The target is a RecA/RadA recombinase from Actinomycetes, and the chain shown may be only one domain of it. Recombinases of this family pair and exchange DNA strands during recombination.

Target sequence: MATNEVFRDADHLTLPVAEGVKSGAPVTVGSLVGVAITDRADDGTATVRLKGASLLPVTGGGITQVGTPVYITSAGALNITATDNTLFGYALATKSSGSAEIPVRIAQV

The binder is an antibody Fv, made of a heavy and a light variable domain, and each chain is numbered sequentially from its first residue. The starting design is:

Starting design, heavy then light: VH: QVQLQQSGAELVKPGASVKLSCKASGYTSIDSAMNWVRQRPEQGLEWIGWIISFIGLIQYNEKFKGKATLTTDTSSSTAYMQLSRLTSEDSAVYFCARWEFKTDSSYWGQGTLVTVSA VL: DIVMTQSPATLSVTPGDRVSLSCRASQSLEEFLHWYQQKSHESPRLLIKYATTLESGIPSRFSGSGSGSDFTLSINSVEPEDVGVYYCQNVYQGTKTFGAGTKLELK

Structure prediction before any mutation:
């Protein structure tokens, strides 16, 4: 083992998540955002992917430009309203008004 | 209007692999997902996976991981699904189904019959 | 895995009847559910998107309702051409699980 080994990527981490989190859910953990790739375990943790993109439900008004910021509410819902929400990522497709499932890139703050 | 043309019927032996194609014509927005769906005789629809070629994003139904491999060739507007280690349980019609994000529109191919027979 | 449960498995009707087909999910999908129709020897056709939005070109006798984990497809006056199998589909968080389908047939 190299004595100067560096952790190059922390793309998947086992992190504490809220009650009821299921695999596929967008989540926040402090300032981190990601998508759970396991259900919340009995110890209160799930494996969270902090990089890449997922096909996710987004509510609110239309998105006319790829790259539009997408925000996550305290309840774990994705939308396009910045106020009182946390930046989650960026839309990778457009959508018309109302709810749609679209690809979303997870923010790499 | 998008039209999807799928490759012809396949008759294969157990243990073989097959590669099915789904060619899109007409309006060819990159802003779409190509889904693959299996329907076994007198059974319902089973989602296999989808691919969004523009961003290289793929998701499989866990049941089909290791069985199905999804790829695309953007230059020919063609999506492919390779099915490996075929058994008689894999005999089915396989549909491609395109979802267009901009218009919230769904388009289906005509299906490809795969028959796995000793 | 999200389980989609459709009922009844088969529904026998007379033209002109109002019918309702049920779809229940094992967890909340909010409104992220589609309905498809598949007639004999045909590819599926999208009817309703995101629980309630009628697809362009679909007759107005079809409607969708519900949210969360309970969804309904309604046909307010069945026509003979409506014979086929109706599927609900989860479209919530990337997975695309279908229900087992409800077969609609004429008496």
């Amino acid at each position: 083992m190299a004595t100067n080994e560096v952790f190059r990527d922390a793309d998947h981490l086992t992190l504490p998540v809220a009650e009821g989190v299921k695999s596929g859910a967008p989540v926040t953990v402090g300032s981190l955002v990601g998508v759970a790739i396991t259900d919340r375990a009995d110890d209160g943790t799930a494996t969270v992917r902090l990089k890449g993109a997922s096909l996710l439900p987004v509510t609110g008004g239309g998105i006319t430009q790829v790259g539009t910021p997408v925000y996550i509410t305290s309840a774990g819902a994705l939308n396009i309203t910045a106020t009182d929400n946390t930046l989650f990522g960026y839309a990778l497709a457009t959508k018309s008004s109302g709810s749609a499932e679209i690809p979303v890139r997870i923010a790499q703050v | 209007q998008v039209q999807l043309q799928q490759s012809g019927a396949e008759l294969v032996k157990p243990g073989a692999s097959v590669k099915l194609s789904c060619k899109a014509s007409g309006y060819t927005s990159i802003d779409s997902a190509m889904n693959w769906v299996r329907q076994r005789p007198e059974q319902g629809l089973e989602w296999i996976g989808w691919i969004i070629s523009f961003i290289g994003l793929i998701q499989y139904n866990e049941k089909f991981k290791g069985k199905a491999t999804l790829t695309t060739d953007t230059s020919s507007s063609t999506a492919y699904m390779q099915l490996s280690r075929l058994t008689s349980e894999d005999s089915a019609v396989y549909f491609c189904a395109r979802w267009e994000f901009k218009t919230d529109s769904s388009y289906w191919g005509q299906g490809t019959l795969v028959t796995v027979s000793a | 895995d999200i389980v989609m449960t459709q009922s009844p498995a088969t529904l026998s009707v007379t033209p002109g009847d109002r019918v309702s087909l049920s779809c229940r999910a094992s967890q909340s999908l909010e409104e992220f559910l589609h309905w498809y129709q598949q007639k004999s020897h045909e590819s599926p056709r999208l009817l309703i998107k995101y629980a309630t939005t009628l697809e362009s070109g679909i007759p107005s006798r079809f409607s969708g309702s519900g949210s969360g984990s309970d969804f309904t497809l309604s046909i307010n006056s069945v026509e003979p051409e409506d014979v086929g199998v109706y599927y609900c589909q989860n479209v919530y968080q990337g997975t695309k699980t279908f229900g087992a389908g409800t077969k609609l047939e004429l008496k």

The site is mostly a patch of strands with small or greasy residues: target Gly24 to Pro26, Ala53 to Val58, Ala77, and Ala100 to Pro103. Around it lie loops with more polar character, including target Lys22, Ser23, Thr59, Thr94, Lys95, Ser96 and Ser99. Target Glu101 places a negative charge within the patch.

In the starting design, the heavy chain supplies most of the greasy contact. Heavy Trp50, Ile52, Ile55, Leu57 and Phe101 cover target Ala53, Ser54, Leu55, Leu92, Ala93, Ile102 and Pro103, while heavy Asp31 sits against target Ala93. The light chain is more mixed. Light Phe32, Tyr92 and Gln93 pack around target Pro57, light Glu31 hydrogen-bonds to target Ser99, and light Tyr50 reaches the backbone of target Glu101. Light Gly94 and Gln93 use their own backbones to hydrogen-bond to the target, and light Lys96 forms a salt bridge with target Glu101.

All structures and binding outcomes here are computed estimates, and none has been measured in the laboratory.

The first variant combines heavy D104F in CDR-H3 with light Q93W in CDR-L3. Predicted binding is sharply reduced, and the best design so far stays as it is. Heavy Asp104 only grazes target Ser96 and Ala100, but light Gln93 packs against target Gly24, Ala25 and Pro57 and makes a backbone hydrogen bond to target Glu101. With both changes, the model no longer settles on a reliable placement. The bulk of Trp may be hard to fit where Gln lies, though the pair cannot be separated.

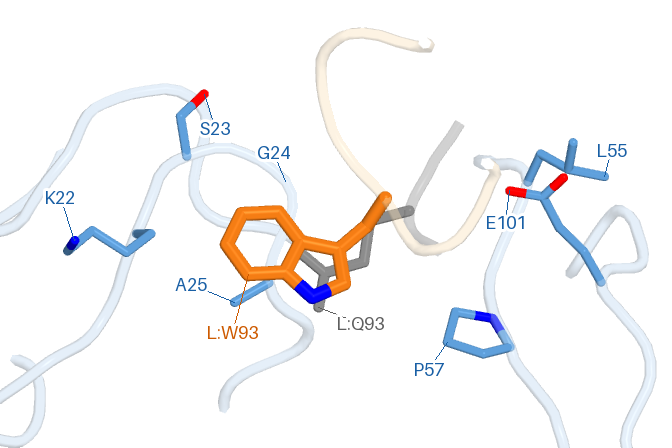
Light Q93W near target Gly24, Ala25, Pro57 and Glu101, with the old side chain in gray, the new one in orange and the target's residues in blue. In every panel, a dashed line is a polar contact in that particular model; a bond that most other predictions lack is treated as absent in the text.

Another variant carries light E31S in CDR-L1 and light V91K in CDR-L3. The calculation strongly disfavors it, so neither change is kept. Light Glu31 hydrogen-bonds to target Ser99, and the shorter Ser31 holds no lasting contact. Light Lys91 does gain a salt bridge with target Glu101, where Val91 has only a passing touch. Yet light Gln93 loses its packing on target Pro57, and light Gly94 loses its backbone hydrogen bonds to target Leu55 and Glu101. The new charge pair probably does not make up for those losses.

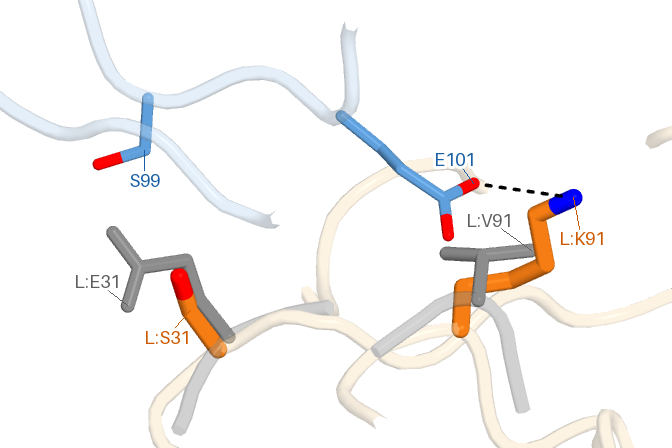
Light E31S and light V91K beside target Ser99 and Glu101.

The next variant pairs heavy F54Y in CDR-H2 with light E30R in CDR-L1. Predicted binding is improved, and both changes are carried forward in the new best design so far. Heavy Phe54 lightly touches target Leu92, while Tyr54 hydrogen-bonds to that residue's backbone, something the added hydroxyl makes possible. Light position 30 stays at the margin: Glu30 brushes target Thr59, and Arg30 brushes target Pro57, Thr59 and Ala77. The two changes arrive together, so this result alone credits neither.

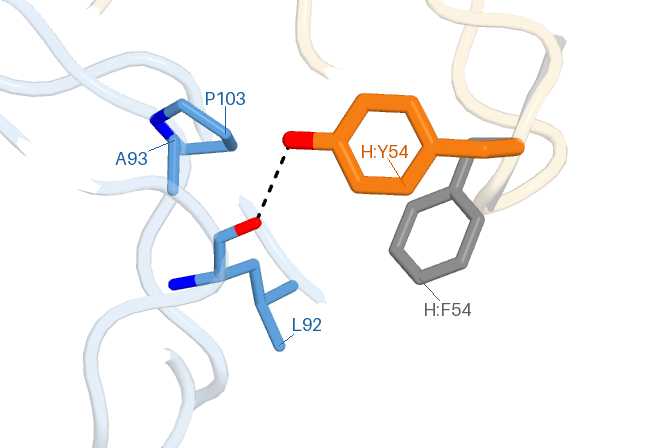
Heavy F54Y near target Leu92, Ala93 and Pro103.

Light G94H, in CDR-L3, is a single change. It is predicted to weaken binding greatly, and the best design so far keeps Gly94. Through its backbone, Gly94 hydrogen-bonds to target Leu55 and Glu101. His94 has neither bond and merely skims target Ser23. A likely reason is size, since Gly has no side chain and His brings a sizeable ring.

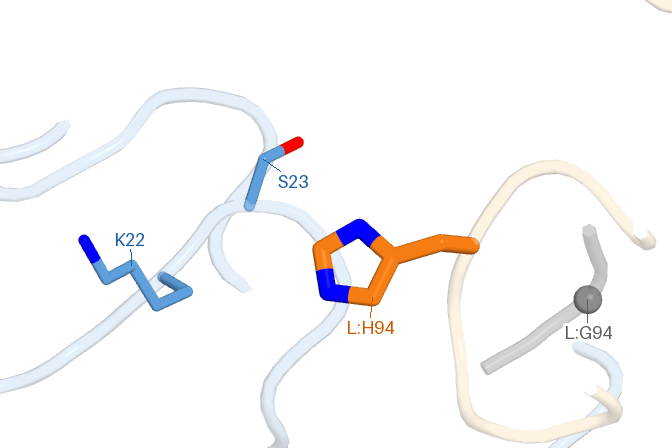
Light G94H near target Lys22 and Ser23, with the old binder laid onto the new pose.

Light Q27Y, in CDR-L1, is also made alone. Predicted binding is essentially unchanged, so the change is not adopted. Gln27 packs against target Lys22, and Tyr27 holds no steady contact with the target. The loss of that contact at so little predicted cost suggests that it contributes little here.

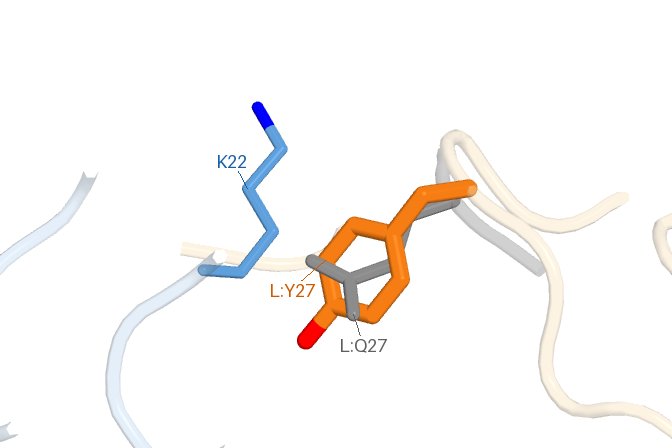
Light Q27Y beside target Lys22.

Heavy I52L in CDR-H2 and light K96Y in CDR-L3 come next as a pair. Predicted binding drops steeply, and both are left out. Heavy Ile52 packs on target Pro103, and light Lys96 forms the salt bridge with target Glu101. In the variant, neither new residue has a dependable modelled position. Ile and Leu are similar in size and greasiness, whereas Tyr removes a positive charge facing an acid, so the light-chain change is the more obvious suspect, but this variant cannot prove it.

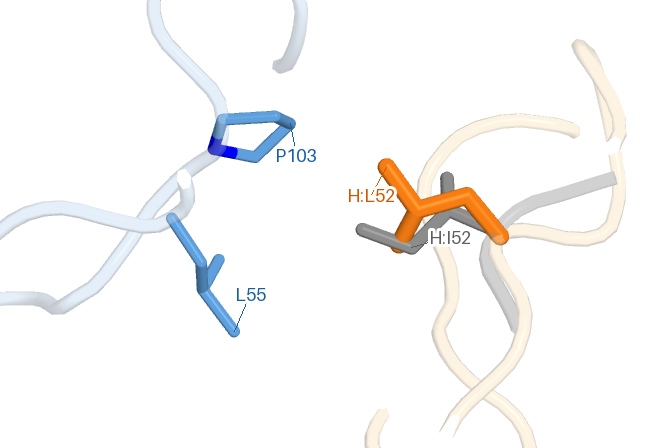
Heavy I52L near target Leu55 and Pro103, with the variant laid onto the earlier design's pose.

Light K96F tests the same CDR-L3 position by itself. The calculation strongly disfavors this change too, and Lys96 remains. Lys96 pairs its positive charge with the negative charge of target Glu101. Phe96 cannot do so, and the complex is no longer modelled with confidence. Here the effect belongs to position 96 alone, and lost charge pairing is the probable cause.

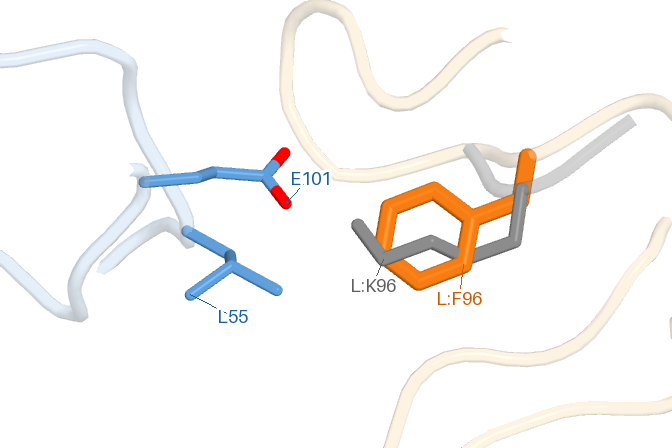
Light K96F near target Leu55 and Glu101, with the variant laid onto the earlier design's pose.

One variant places Arg on both chains: heavy Y54R in CDR-H2 and light Y50R in CDR-L2. It is predicted to weaken binding by a large margin, and the best design so far is retained. Heavy Arg54 still hydrogen-bonds to the backbone of target Leu92, as Tyr54 does. Light Tyr50 packs on target Ser99 and Ala100 and hydrogen-bonds to the backbone of target Glu101, but Arg50 only brushes Ser99. Packing by heavy Phe101 on target Ile102, and by light Glu31 and Phe32 on target Ser99, also disappears. The contacts point towards the loss of Tyr50, without isolating it.

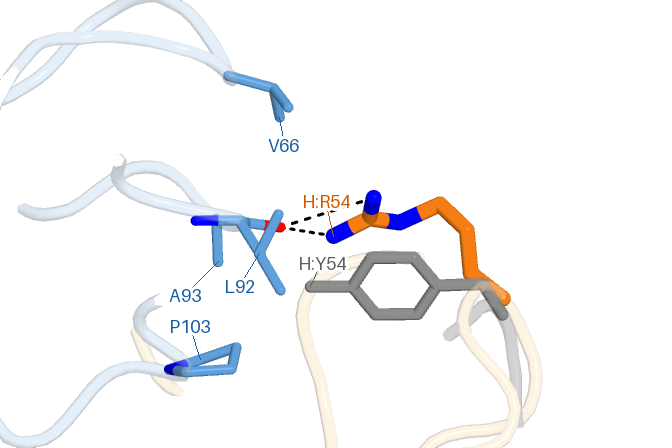
Heavy Y54R near target Val66, Leu92, Ala93 and Pro103.

Heavy D31Q, in CDR-H1, is made on its own. Predicted binding is improved, and Gln31 joins the best design so far. In the preceding best design, Asp31 hydrogen-bonds to target Thr94. Gln31 keeps a hydrogen bond to Thr94, adds one to that residue's backbone, and packs on target Ala93. Heavy Ile52 loses its packing on target Pro103, evidently without cancelling the gain. Gln is longer than Asp and uncharged while still polar, which plausibly suits this mixed spot.

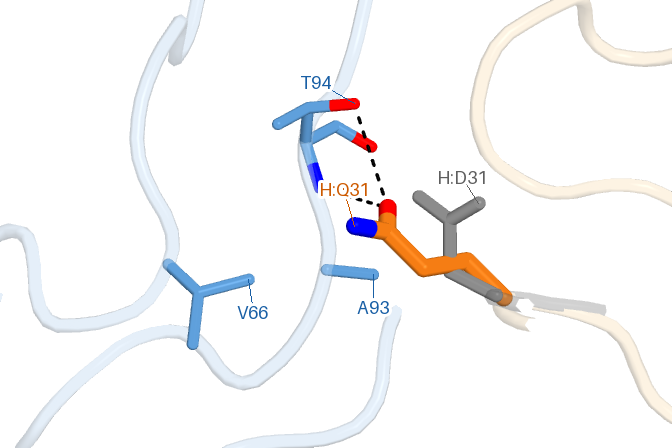
Heavy D31Q near target Val66, Ala93 and Thr94.

On the light chain, F32R in CDR-L1 is combined with G94A in CDR-L3. Predicted binding is heavily reduced, so both original residues stay. Phe32 packs on target Pro57, Ser99 and Ala100. Arg32 keeps the Pro57 contact and hydrogen-bonds to Ser99, but no longer packs on Ala100. Ala94 loses the backbone hydrogen bonds that Gly94 makes to target Leu55 and Glu101. Light Glu31 and Tyr50 also stop packing on Ser99, and light Tyr92 leaves Pro57. Even the small methyl group of Ala may be unwelcome at position 94, although Arg32 shares the blame.

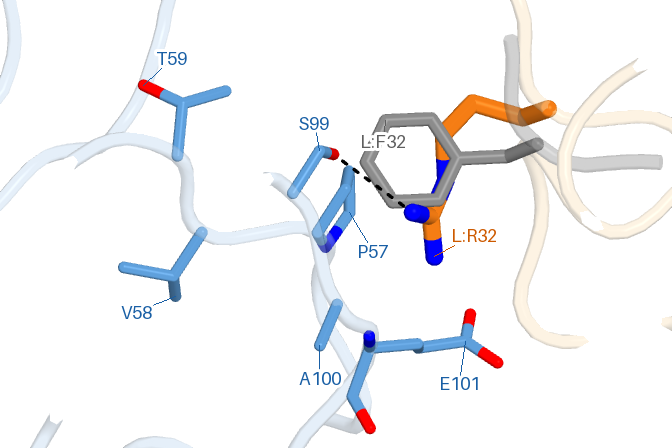
Light F32R near target Pro57, Ser99, Ala100 and Glu101.

Heavy F101P in CDR-H3 and light Q93R in CDR-L3 form another pair. The predicted loss of binding is large, and the best design so far does not change. Heavy Phe101 packs on target Leu55, Ala93, Ile102 and Pro103, whereas Pro101 only skims target Thr94 and Ser96. Light Arg93 still packs on target Gly24, Ala25 and Pro57, but the backbone hydrogen bond to target Glu101 is gone, as is the one made by light Tyr50. Heavy Ile52 regains target Pro103, which is small compensation. Losing the large aromatic surface of Phe101 probably matters, though Arg93 may contribute.

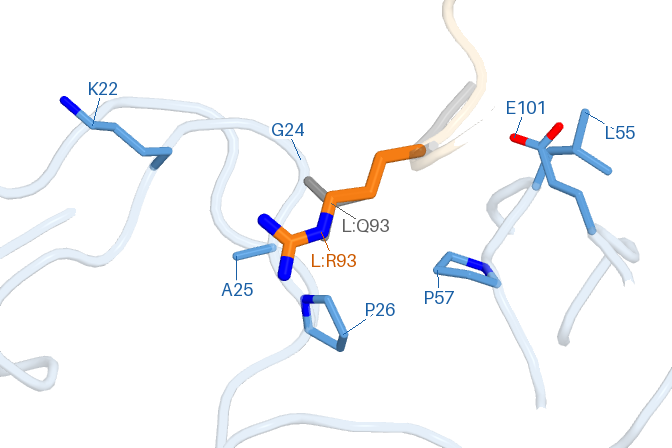
Light Q93R near target Gly24, Ala25, Pro57 and Glu101.

Heavy K102V in CDR-H3 is joined with light Y50L in CDR-L2. Predicted binding is reduced, plainly but less drastically than in the preceding variant, and neither change is kept. Heavy Lys102 grazes target Thr94 and Ser96, and Val102 makes a backbone hydrogen bond to Ser96. Light Leu50 still packs on target Ser99 but loses target Ala100 and the hydrogen bond to the backbone of Glu101. Heavy Ile52 gains packing on target Pro103 and light Gln27 on target Lys22, while heavy Phe101 loses target Ile102. Leu has no hydroxyl to replace Tyr50's hydrogen bond, which may explain part of the drop.

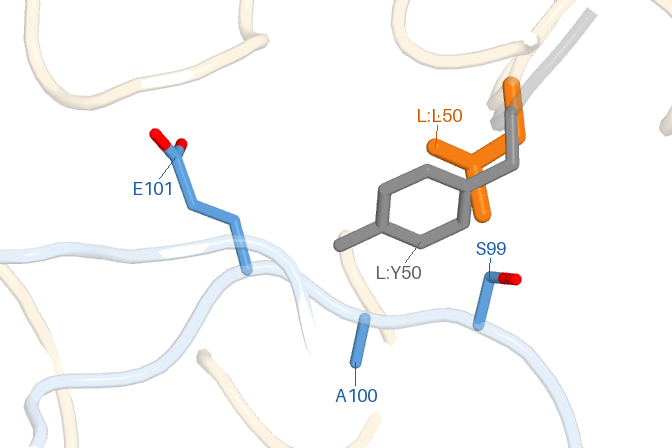
Light Y50L near target Ser99, Ala100 and Glu101.

Light R30E, in CDR-L1, puts the starting residue back at position 30 within the current best design. Predicted binding is greatly reduced, and Arg30 is retained. Arg30 has only slight contacts with target Pro57, Thr59 and Ala77, while Glu30 hydrogen-bonds to target Ser96 in a different overall pose. This isolates a preference for Arg over Glu in this background. The contacts do not explain its size, though the swap does reverse the side chain's charge.

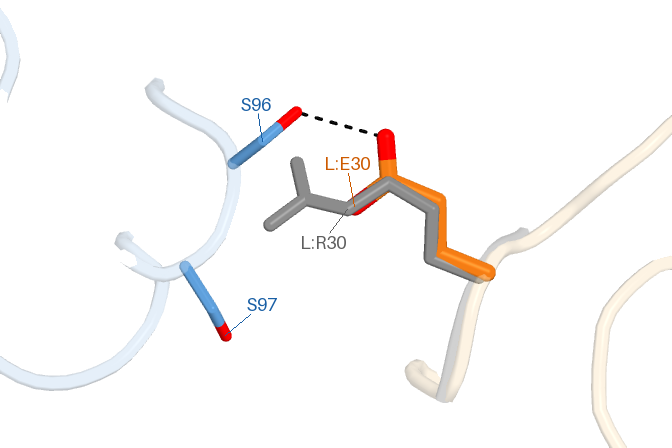
Light R30E near target Ser96 and Ser97, with the old binder laid onto the new pose.

Heavy L57T in CDR-H2 and light F32G in CDR-L1 are made together. The calculation disfavors the pair strongly, and neither is adopted. Heavy Leu57 packs on target Ala53 and Ser54, and light Phe32 on target Pro57, Ser99 and Ala100. Both replacements offer less greasy surface, and the modelled complex becomes unreliable. That shared loss is a reasonable explanation, but the two effects remain entangled.

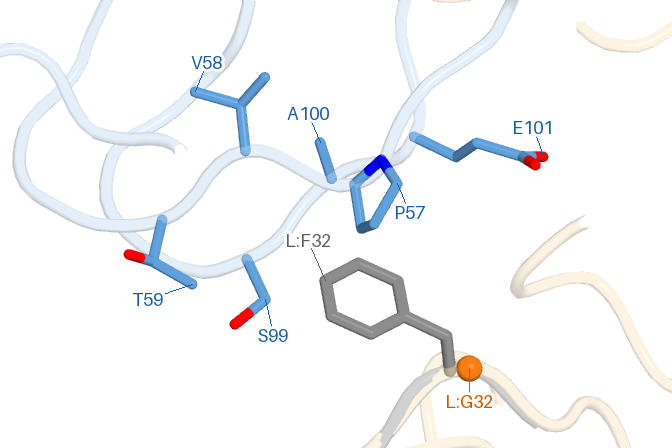
Light F32G near target Pro57, Ser99 and Ala100, with the variant laid onto the earlier design's pose.

The following variant has heavy F101G in CDR-H3 and light E31D in CDR-L1. Predicted binding is again far weaker, and Phe101 and Glu31 stay. Phe101 spans target Leu55, Ala93, Ile102 and Pro103, and Gly has no side chain with which to cover them. Light Asp31 keeps the negative charge of Glu31 but is shorter. No trustworthy arrangement emerges, so the contacts of the new residues cannot be judged. The missing aromatic ring is the likelier cause.

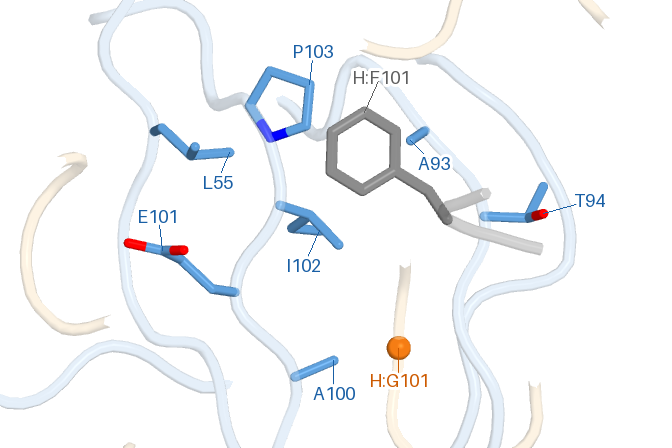
Heavy F101G near target Leu55, Ala93, Ile102 and Pro103, with the variant laid onto the earlier design's pose.

Light F32E in CDR-L1 is paired with light Y92F in CDR-L3. This is predicted to weaken binding severely, and both changes are dropped. Phe32 and Tyr92 both pack on target Pro57, and Phe32 also covers target Ser99 and Ala100. With the changes, the predicted interface has no dependable form. Glu32 puts a negative charge in place of a greasy ring, a poor match for Pro57 and Ala100, while Phe92 differs from Tyr only by a hydroxyl. Position 32 is therefore the stronger suspect.

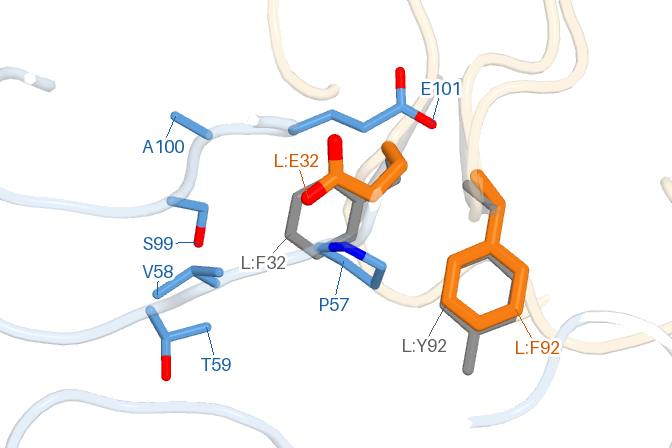
Light F32E and light Y92F near target Pro57, Ser99 and Ala100, with the variant laid onto the earlier design's pose.

Heavy L57H in CDR-H2 is combined with light Q93K in CDR-L3. Predicted binding falls by a wide margin, and the best design so far is unaltered. Heavy Leu57 covers target Ala53 and Ser54, while light Gln93 packs on target Gly24, Ala25 and Pro57 and bonds through its backbone to target Glu101. The variant yields no firm pose in which to compare His57 and Lys93. Both replacements are more polar or charged than the residues they displace, which may suit this largely greasy patch less well.

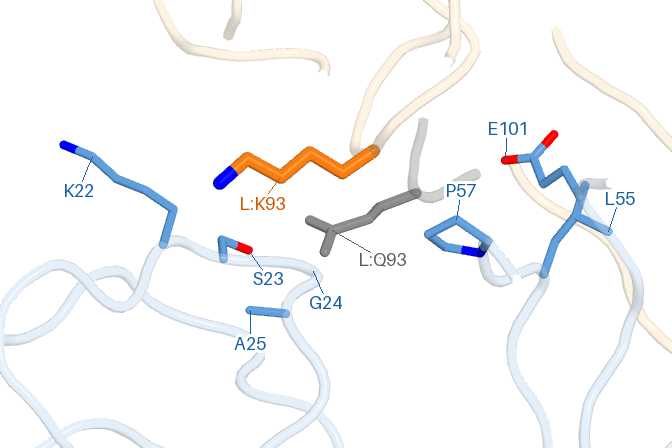
Light Q93K near target Gly24, Ala25, Pro57 and Glu101, with the variant laid onto the earlier design's pose.

Heavy K102N in CDR-H3 and light Y50K in CDR-L2 are also tried together. Predicted binding is reduced to a plain degree, and neither change is taken up. Heavy Asn102 gains packing on target Lys95 and hydrogen bonds to target Ser96 and its backbone. Light Lys50 hydrogen-bonds to the backbone of target Ser99 but gives up Tyr50's packing on Ser99 and Ala100 and its bond to the backbone of Glu101. Heavy Ile52, heavy Trp99 and light Phe32 gain packing on target Pro103, Leu55 and Glu101 respectively, while heavy Phe101 loses Ile102 and light Glu31 loses its packing on Ser99. The loss of Tyr50's aromatic ring may outweigh the new contacts.

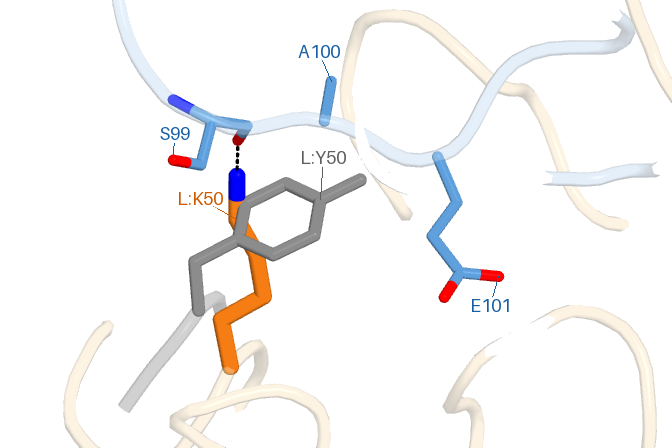
Light Y50K near target Ser99, Ala100 and Glu101.

The overall best design carries heavy F54Y, light E30R and heavy D31Q. Its predicted binding is far better than that of the starting design, and its interface is modelled with confidence.

Final design, heavy then light: VH: QVQLQQSGAELVKPGASVKLSCKASGYTSIQSAMNWVRQRPEQGLEWIGWIISYIGLIQYNEKFKGKATLTTDTSSSTAYMQLSRLTSEDSAVYFCARWEFKTDSSYWGQGTLVTVSA VL: DIVMTQSPATLSVTPGDRVSLSCRASQSLREFLHWYQQKSHESPRLLIKYATTLESGIPSRFSGSGSGSDFTLSINSVEPEDVGVYYCQNVYQGTKTFGAGTKLELK

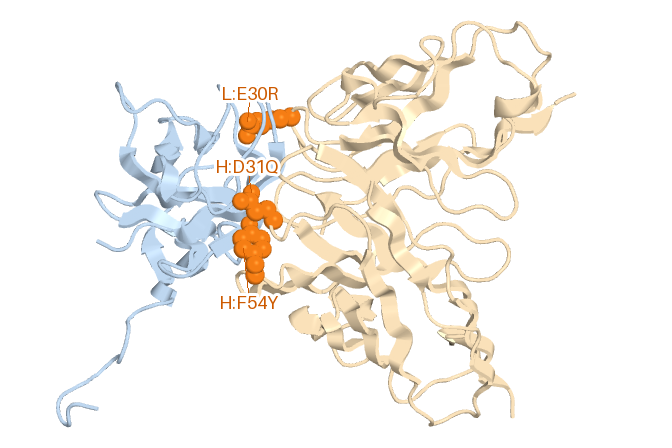
The whole final complex, with the target in pale blue, the binder in pale orange and the side chains of heavy F54Y, light E30R and heavy D31Q as orange spheres.

Taken together, the predictions favor a binder that covers the greasy strands and meets the few polar points precisely. The clearest lessons come from single changes. Light position 96 wants a positive charge opposite target Glu101, and Phe there is strongly disfavored. Light position 94 wants Gly, whose backbone reaches target Leu55 and Glu101; His is strongly disfavored, and Ala also fares badly, though alongside another change. Heavy position 31 favors Gln over Asp, with polar contact to target Thr94. Light position 30 favors Arg over Glu, for reasons the contacts leave open. Light position 27 tolerates Tyr.

Other lessons are less certain because changes came in pairs. Heavy position 101 appears to need a large aromatic residue across target Leu55, Ala93, Ile102 and Pro103, with Pro and Gly best avoided. Light position 32 likewise seems to want Phe against target Pro57 and Ala100, not Arg, Glu or Gly. Light position 50 seems to favor Tyr, which combines packing with a hydrogen bond to the backbone of target Glu101; Arg, Leu and Lys all appear in weaker predicted variants. Light position 93 seems best left as Gln, since Trp, Arg and Lys all occur in strongly disfavored pairs. Heavy position 57 probably prefers greasy Leu to Thr or His. Heavy Tyr54 is compatible with the improved design, but its own contribution is not isolated.

New contacts are not enough by themselves: several variants gain a hydrogen bond or a salt bridge and are still predicted to bind less well. What the predictions favor is keeping the aromatic and greasy cover, the backbone hydrogen bonds and the charge pair with target Glu101 intact, while adjusting polar residues towards the edge.